Side-chain variants of a minibinder against HigB

We start with a helical minibinder of 71 residues, modelled against the mRNA interferase HigB from Morganellaceae.

Here is the target: MHVISKDPFEKAARDFPNDADAIIAMYKQLKEKDFENPAELRNQFPSLDNFKYRNKWWVIDIGGQNLRMIAYIHFVNKRLYVKHIATHAEYDKLTKQYRETKE

And here is the starting design: QSLKEIIEDFRIFMRMDLEVMDGKIKRLKNAESPEEAREVLEDIQEVLELMIELVKENLEAIEKKIEEEEQ

The two are predicted to dock like this:
């Protein structure tokens, strides 16, 4: 898919050195092929789930489940926009914020 | 997919692409070395090429849908 952009992955790898290999592996796996639908993406990333408070937003766990990627994914256009790469604590805070400002 | 939905998707994509580009231009402004600046410029070029492709694809889809509705 077109992963827009690599910057969030590079930043997360610097901020979380112990998770860096898993972070970079996810970026490469997302970039190396197209996924036609959520079912195909879930075959590669079994933790794939909807992000309840935004349409077409998804969540995938990174590596050993220390981090979560929140992304906007448009399967038809093969585009993935990284919104956040967050710890579980940051994810809970973000979820609360998005719930209160649902667009 | 209706014409209105195609246009709304295009608007949303453009907003997200511009947000990403703004972030990269800020990173370019704040680059600490010529080497970092060059890396950011190359990344900006890649994102720009994806934006151009998106615009072409969405304008073609809109035009096709307009033609279908003019029959």
């Amino acid at each position: 898919m077109h992963v827009i952009s690599k910057d969030p992955f590079e930043k997360a790898a610097r901020d979380f050195p112990n998770d860096a290999d898993a972070i970079i592996a996810m970026y490469k796996q997302l970039k190396e092929k197209d996924f036609e639908n959520p079912a195909e993406l879930r075959n590669q990333f079994p933790s794939l789930d909807n992000f309840k408070y935004r349409n077409k937003w998804w969540v995938i766990d990174i590596g050993g489940q220390n981090l979560r990627m929140i992304a906007y994914i448009h399967f038809v256009n093969k585009r993935l926009y990284v919104k956040h790469i967050a710890t579980h604590a940051e994810y809970d805070k973000l979820t609360k914020q998005y719930r209160e400002t649902k667009e | 997919q209706s014409l209105k939905e195609i246009i709304e998707d295009f608007r949303i994509f453009m907003r997200m692409d511009l947000e990403v580009m703004d972030g990269k231009i800020k990173r370019l402004k704040n680059a600490e070395s010529p080497e970092e600046a060059r890396e950011v410029l190359e990344d900006i070029q890649e994102v720009l090429e994806l934006m151009i492709e998106l615009v072409k694809e969405n304008l073609e889809a809109i035009e096709k849908k307009i033609e279908e509705e003019e029959q």

The binder lays two helices across the target's strands. From the first, Ile12, Phe13, Met16, Asp17 and Val20 cover a patch that includes target Ile4, Tyr72 and Tyr81. From the second, Leu50 rests on target His2 and Leu54 on target Arg79. To one side, charged residues from both helices face the target's helical Asp7 and Glu10. Every structure and outcome I describe is a computer prediction, with no laboratory measurement behind it. We compare each variant with the current lead, which for now is the starting design.

Variant 1. N58I puts isoleucine in place of a second-helix asparagine that just grazes target Asn77. Taken alone, this variant may well bind about as tightly as the current lead, which stays. Ile58 finds no lasting partner, while elsewhere binder Glu57 gains a salt bridge to target Arg79 and binder Lys24 loses its hydrogen bond to target Ser5. Position 58 seems too peripheral to matter much.

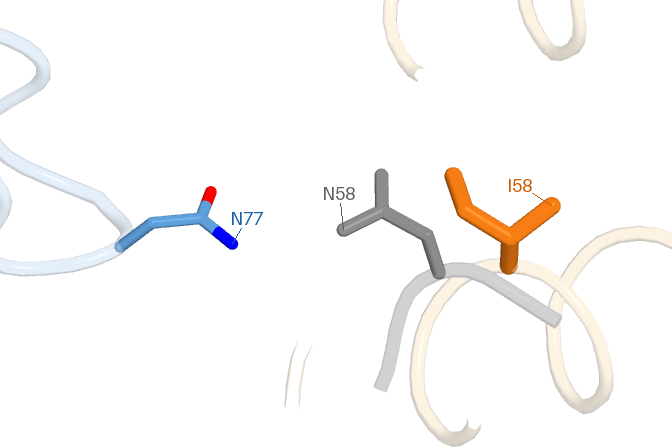
Close-up of N58I, with the old side chain in gray, the new one in orange and target Asn77 in blue. Each close-up shows one of several predicted models, with close polar atoms joined by dashes; the discussion ignores those that don't recur across predictions.

Variant 2. D17S shortens a first-helix aspartate that both hydrogen-bonds to target Tyr81 and lies against it. The mutation likely makes a looser binder than the current lead, so we leave it behind. Serine keeps the hydrogen bond but loses the packing, and new contacts elsewhere apparently do not compensate. I infer that the hydrogen bond is only part of what aspartate offers.

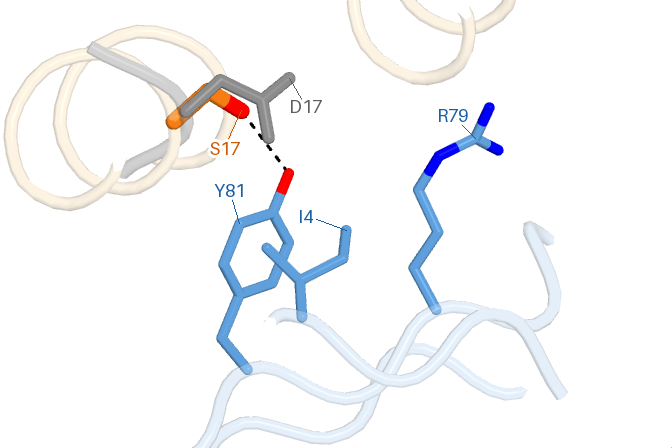
D17S, shown with target Ile4, Arg79 and Tyr81.

Variant 3. N58T returns to the asparagine at the fringe of target Asn77, now with a small polar replacement. This variant is likely to bind about as well as the current lead, and is not kept. Threonine has no steady hold on the target either. Binder Asp9, Lys24 and Leu54 lose contacts, at no evident cost.

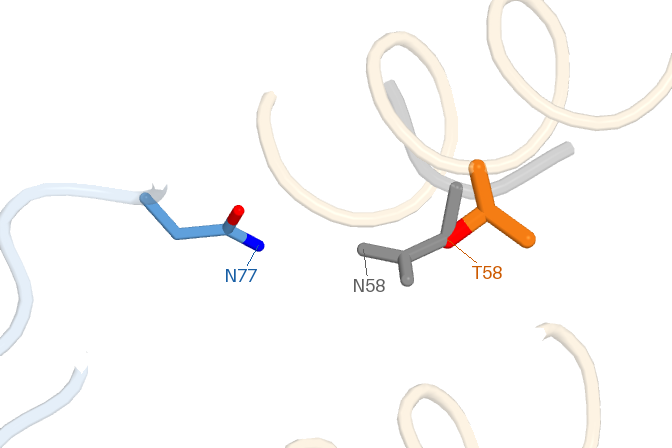
N58T, shown with target Asn77.

Variant 4. D43S removes the charge from a second-helix residue that leans on target Lys6 and sits near target Asp7. Against the current lead, the predicted result is better, and we carry D43S forward. Serine only brushes Asp7, and binder Asp9 loses its salt bridge to target Lys56. The likely benefit is relief from repulsion between neighboring carboxylates.

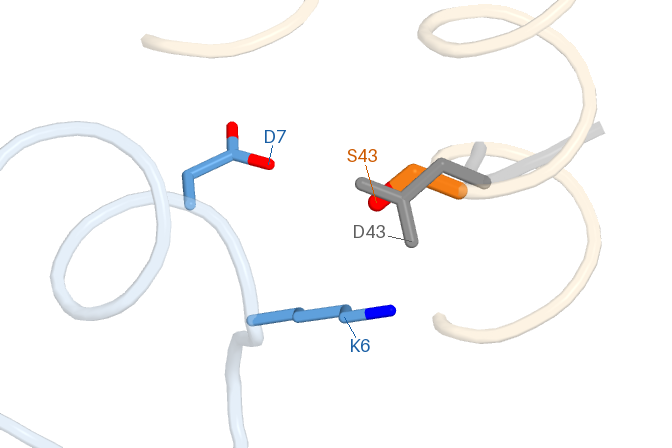
D43S, shown with target Lys6 and Asp7.

Variant 5. V47L lengthens a second-helix valine that has no consistent contact with the target. Following this mutation, the complex is predicted to be more stable, so V47L joins D43S in the current lead. Leucine just reaches target Ile4. It may fill a little space beside that hydrophobic side chain, though so light a contact is a thin explanation.

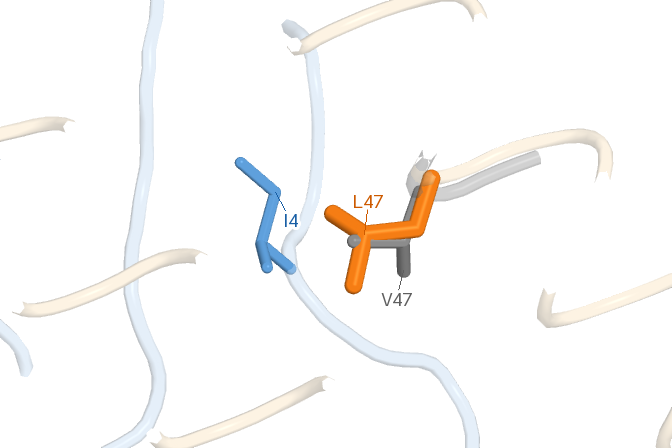
V47L, shown with target Ile4.

Variant 6. M16L puts a branched side chain where a first-helix methionine rests against target Tyr72 and Tyr81. The computed effect is unfavorable for binding, and methionine stays. Leucine touches the same rings, so the contacts do not explain the loss. Perhaps flexible methionine fits better among its present neighbors.

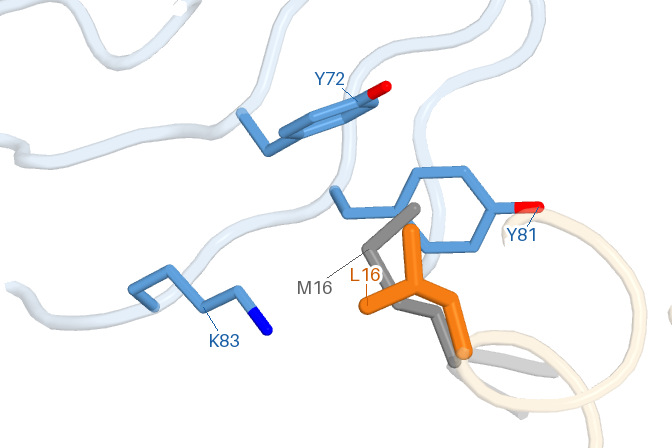
M16L, shown with target Tyr72, Tyr81 and Lys83.

Variant 7. D17M replaces the aspartate that, in the current lead, forms a salt bridge with target Arg79 as well as engaging target Tyr81. Taken alone, this variant may well bind far less tightly, and we drop it. The binder can no longer be placed reliably, so I have no new contacts to describe. Presumably a nonpolar side chain leaves those polar partners unsatisfied.

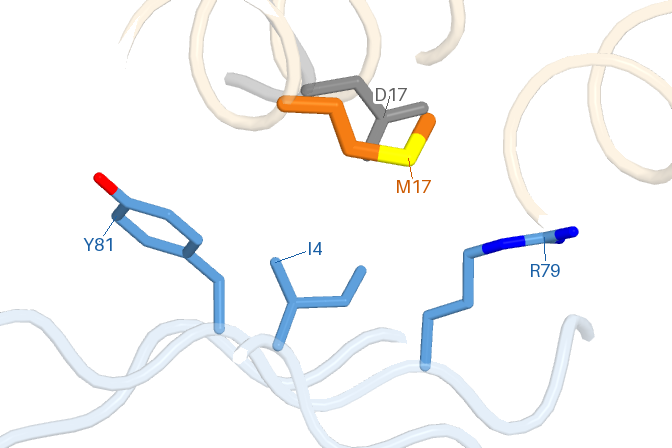
D17M, shown with target Ile4, Arg79 and Tyr81.

Variant 8. M16G removes the binder side chain lying on target Tyr72 and Tyr81. It likely makes a far looser binder than the current lead, which stands. Glycine hardly reaches Tyr81, although binder Ile12 and Phe13 pick up contacts. The mutation probably leaves a hollow over the tyrosines, and glycine may also weaken the helix.

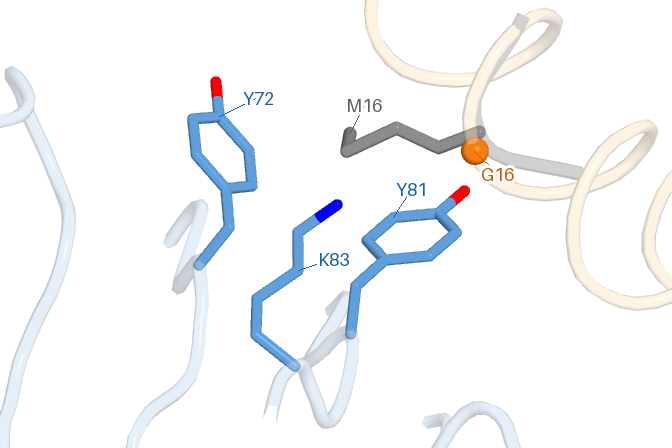
M16G, shown with target Tyr72, Tyr81 and Lys83.

Variant 9. D17L exchanges the aspartate that engages target Arg79 and Tyr81 for a hydrocarbon of similar shape. This variant is likely to bind much less avidly than the current lead, and is set aside. No trustworthy arrangement of the complex emerges. Together with serine and methionine, leucine suggests that this position needs polarity as well as a suitable size.

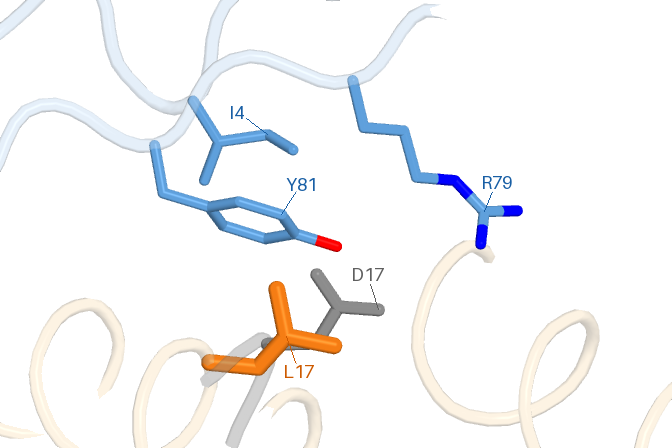
D17L, shown with target Ile4, Arg79 and Tyr81.

Variant 10. V20L enlarges the first-helix valine that sits on target Ile4. Set beside the current lead, it is predicted to be far worse, so valine remains. Leucine settles against target Tyr81 instead of Ile4. My reading is that the space by Ile4 suits a compact side chain and cannot take a longer one.

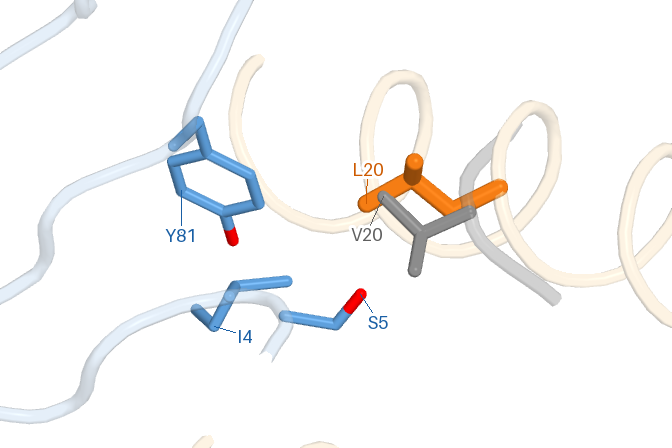
V20L, shown with target Ile4, Ser5 and Tyr81.

Variant 11. L50R changes a second-helix leucine that covers target His2 and Ile4 and has a backbone hydrogen bond with target Arg79. Following this mutation, the modelled complex is less stable, and the current lead is unchanged. Arginine still lies against His2 and now hydrogen-bonds to it, but gives up Ile4 and the bond to Arg79. Lost hydrophobic packing and a positive charge near Arg79 could both contribute.

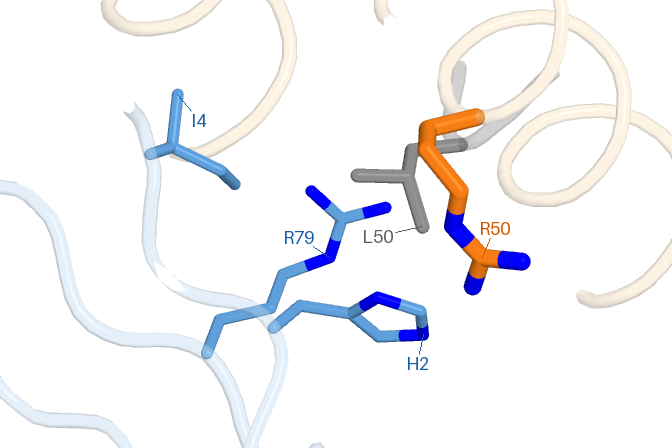
L50R, shown with target His2, Ile4 and Arg79.

Variant 12. S43R puts a long, positive side chain where the binder's serine skims target Asp7. The expected effect on binding is neutral, so we keep serine. Arginine forms salt bridges with target Asp7 and Glu10, but also approaches target Lys6. That repulsion, along with the cost of ordering a flexible side chain, may cancel the attraction.

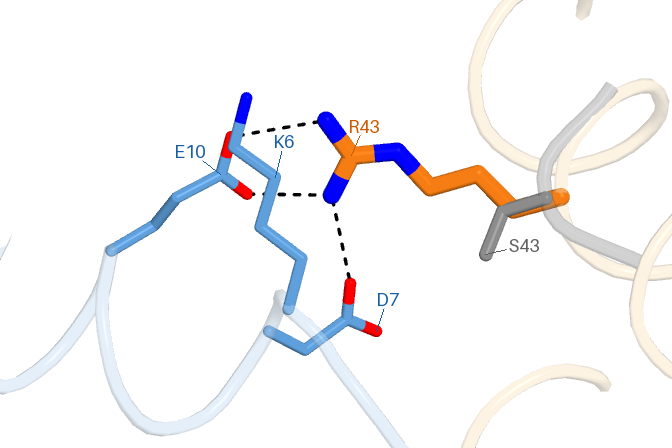
S43R, shown with target Lys6, Asp7 and Glu10.

Variant 13. E57D shortens a second-helix glutamate that hydrogen-bonds to target Asn77. On its own, this variant may well bind as tightly as the current lead, which we retain. Aspartate makes no persistent contact with the target. The lost bond probably counts for little at the rim, where water can take its place.

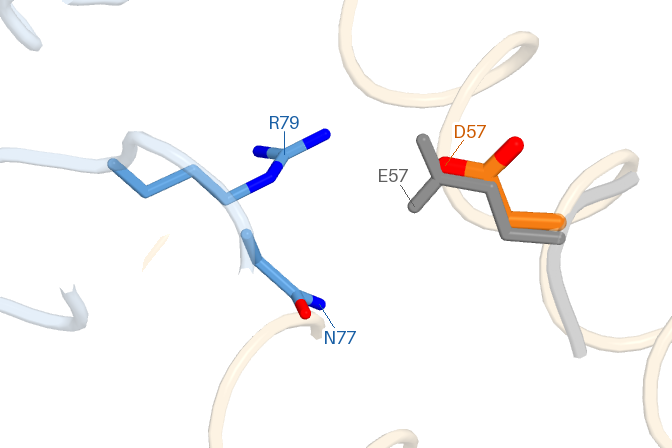
E57D, shown with target Asn77 and Arg79.

Variant 14. S43E substitutes glutamate for the binder serine in light contact with target Asp7. It likely loosens binding relative to the current lead, and is not carried forward. The new carboxylate lies near target Asp7 and Glu10. Since both acids fare worse here than serine, while arginine is tolerated, charge looks more important than size.

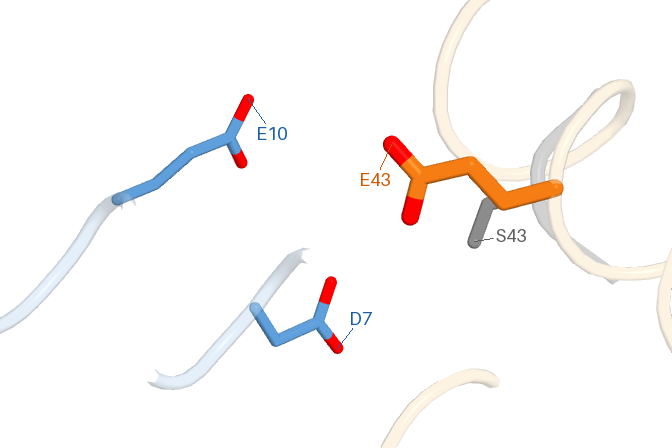
S43E, shown with target Asp7 and Glu10.

Variant 15. F13M trades a ring for a flexible chain at the first-helix position that contacts target His74, Asn77, Arg79 and Tyr81. This variant is likely to bind far more avidly than the current lead, and takes its place. Methionine keeps all those partners and adds target Tyr72. Binder Asp9 regains its bridge to target Lys56 and both touches and hydrogen-bonds to His74, while binder Asp17 loses its bridge to Arg79. Methionine may follow this surface more closely, letting the helix seat better.

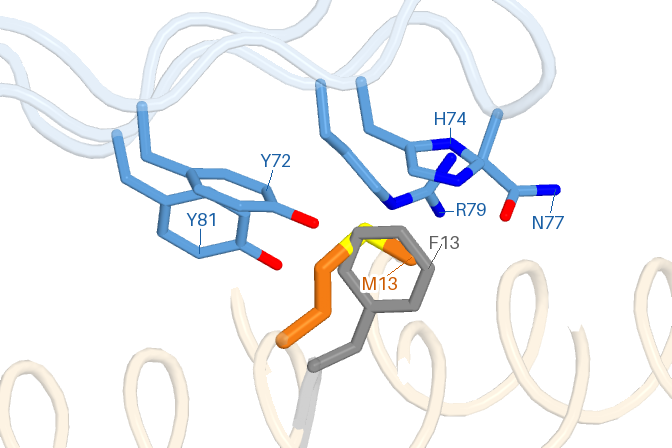
F13M, shown with target Tyr72, His74, Asn77, Arg79 and Tyr81.

Variant 16. M16L now comes alongside binder Met13, with the old methionine touching target Tyr72, Tyr81 and Lys83. Compared with the current lead, the prediction is about equivalent, and Met16 stays. Leucine keeps those contacts, and binder Glu19 gains a salt bridge to Lys83. The same mutation fares worse beside Phe13, which suggests that its cost depends on that neighbor.

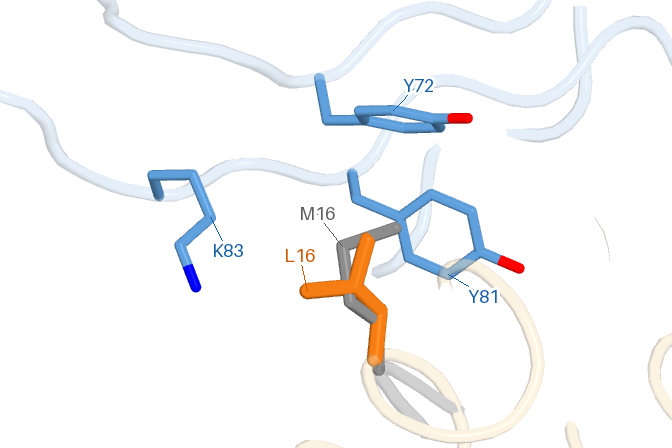
M16L, shown with target Tyr72, Tyr81 and Lys83.

The best design of the series, then, carries F13M, D43S and V47L. Its interface is modelled with confidence, and it is predicted to bind far better than the start.

Here is its sequence: QSLKEIIEDFRIMMRMDLEVMDGKIKRLKNAESPEEAREVLESIQELLELMIELVKENLEAIEKKIEEEEQ

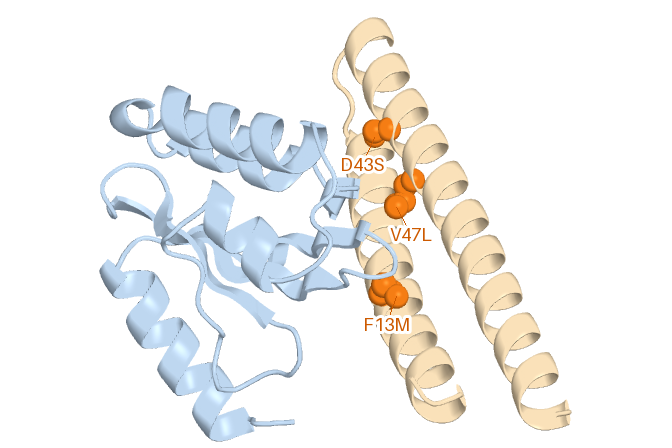
The whole final complex, with the target in pale blue, the binder in pale orange and the side chains that differ from the start as orange spheres.

So what does HigB want from a binder? Over the target strands bearing Tyr72 and Tyr81, the predictions favor flexible hydrophobic side chains: methionine at binder position 13 and methionine at 16, where leucine is tolerated once Met13 is present. They favor aspartate at 17, hydrogen-bonded to Tyr81 and packed against it. Around target Ile4, they prefer a compact valine at binder position 20 and leucines at 47 and 50. Facing target Asp7 and Glu10, serine and arginine serve about equally at 43, while positions 57 and 58 seem indifferent to the changes tried. What the predictions advise us to avoid in the binder is an acid at 43, a nonpolar residue at 17, glycine at 16, the longer leucine at 20 and arginine at 50.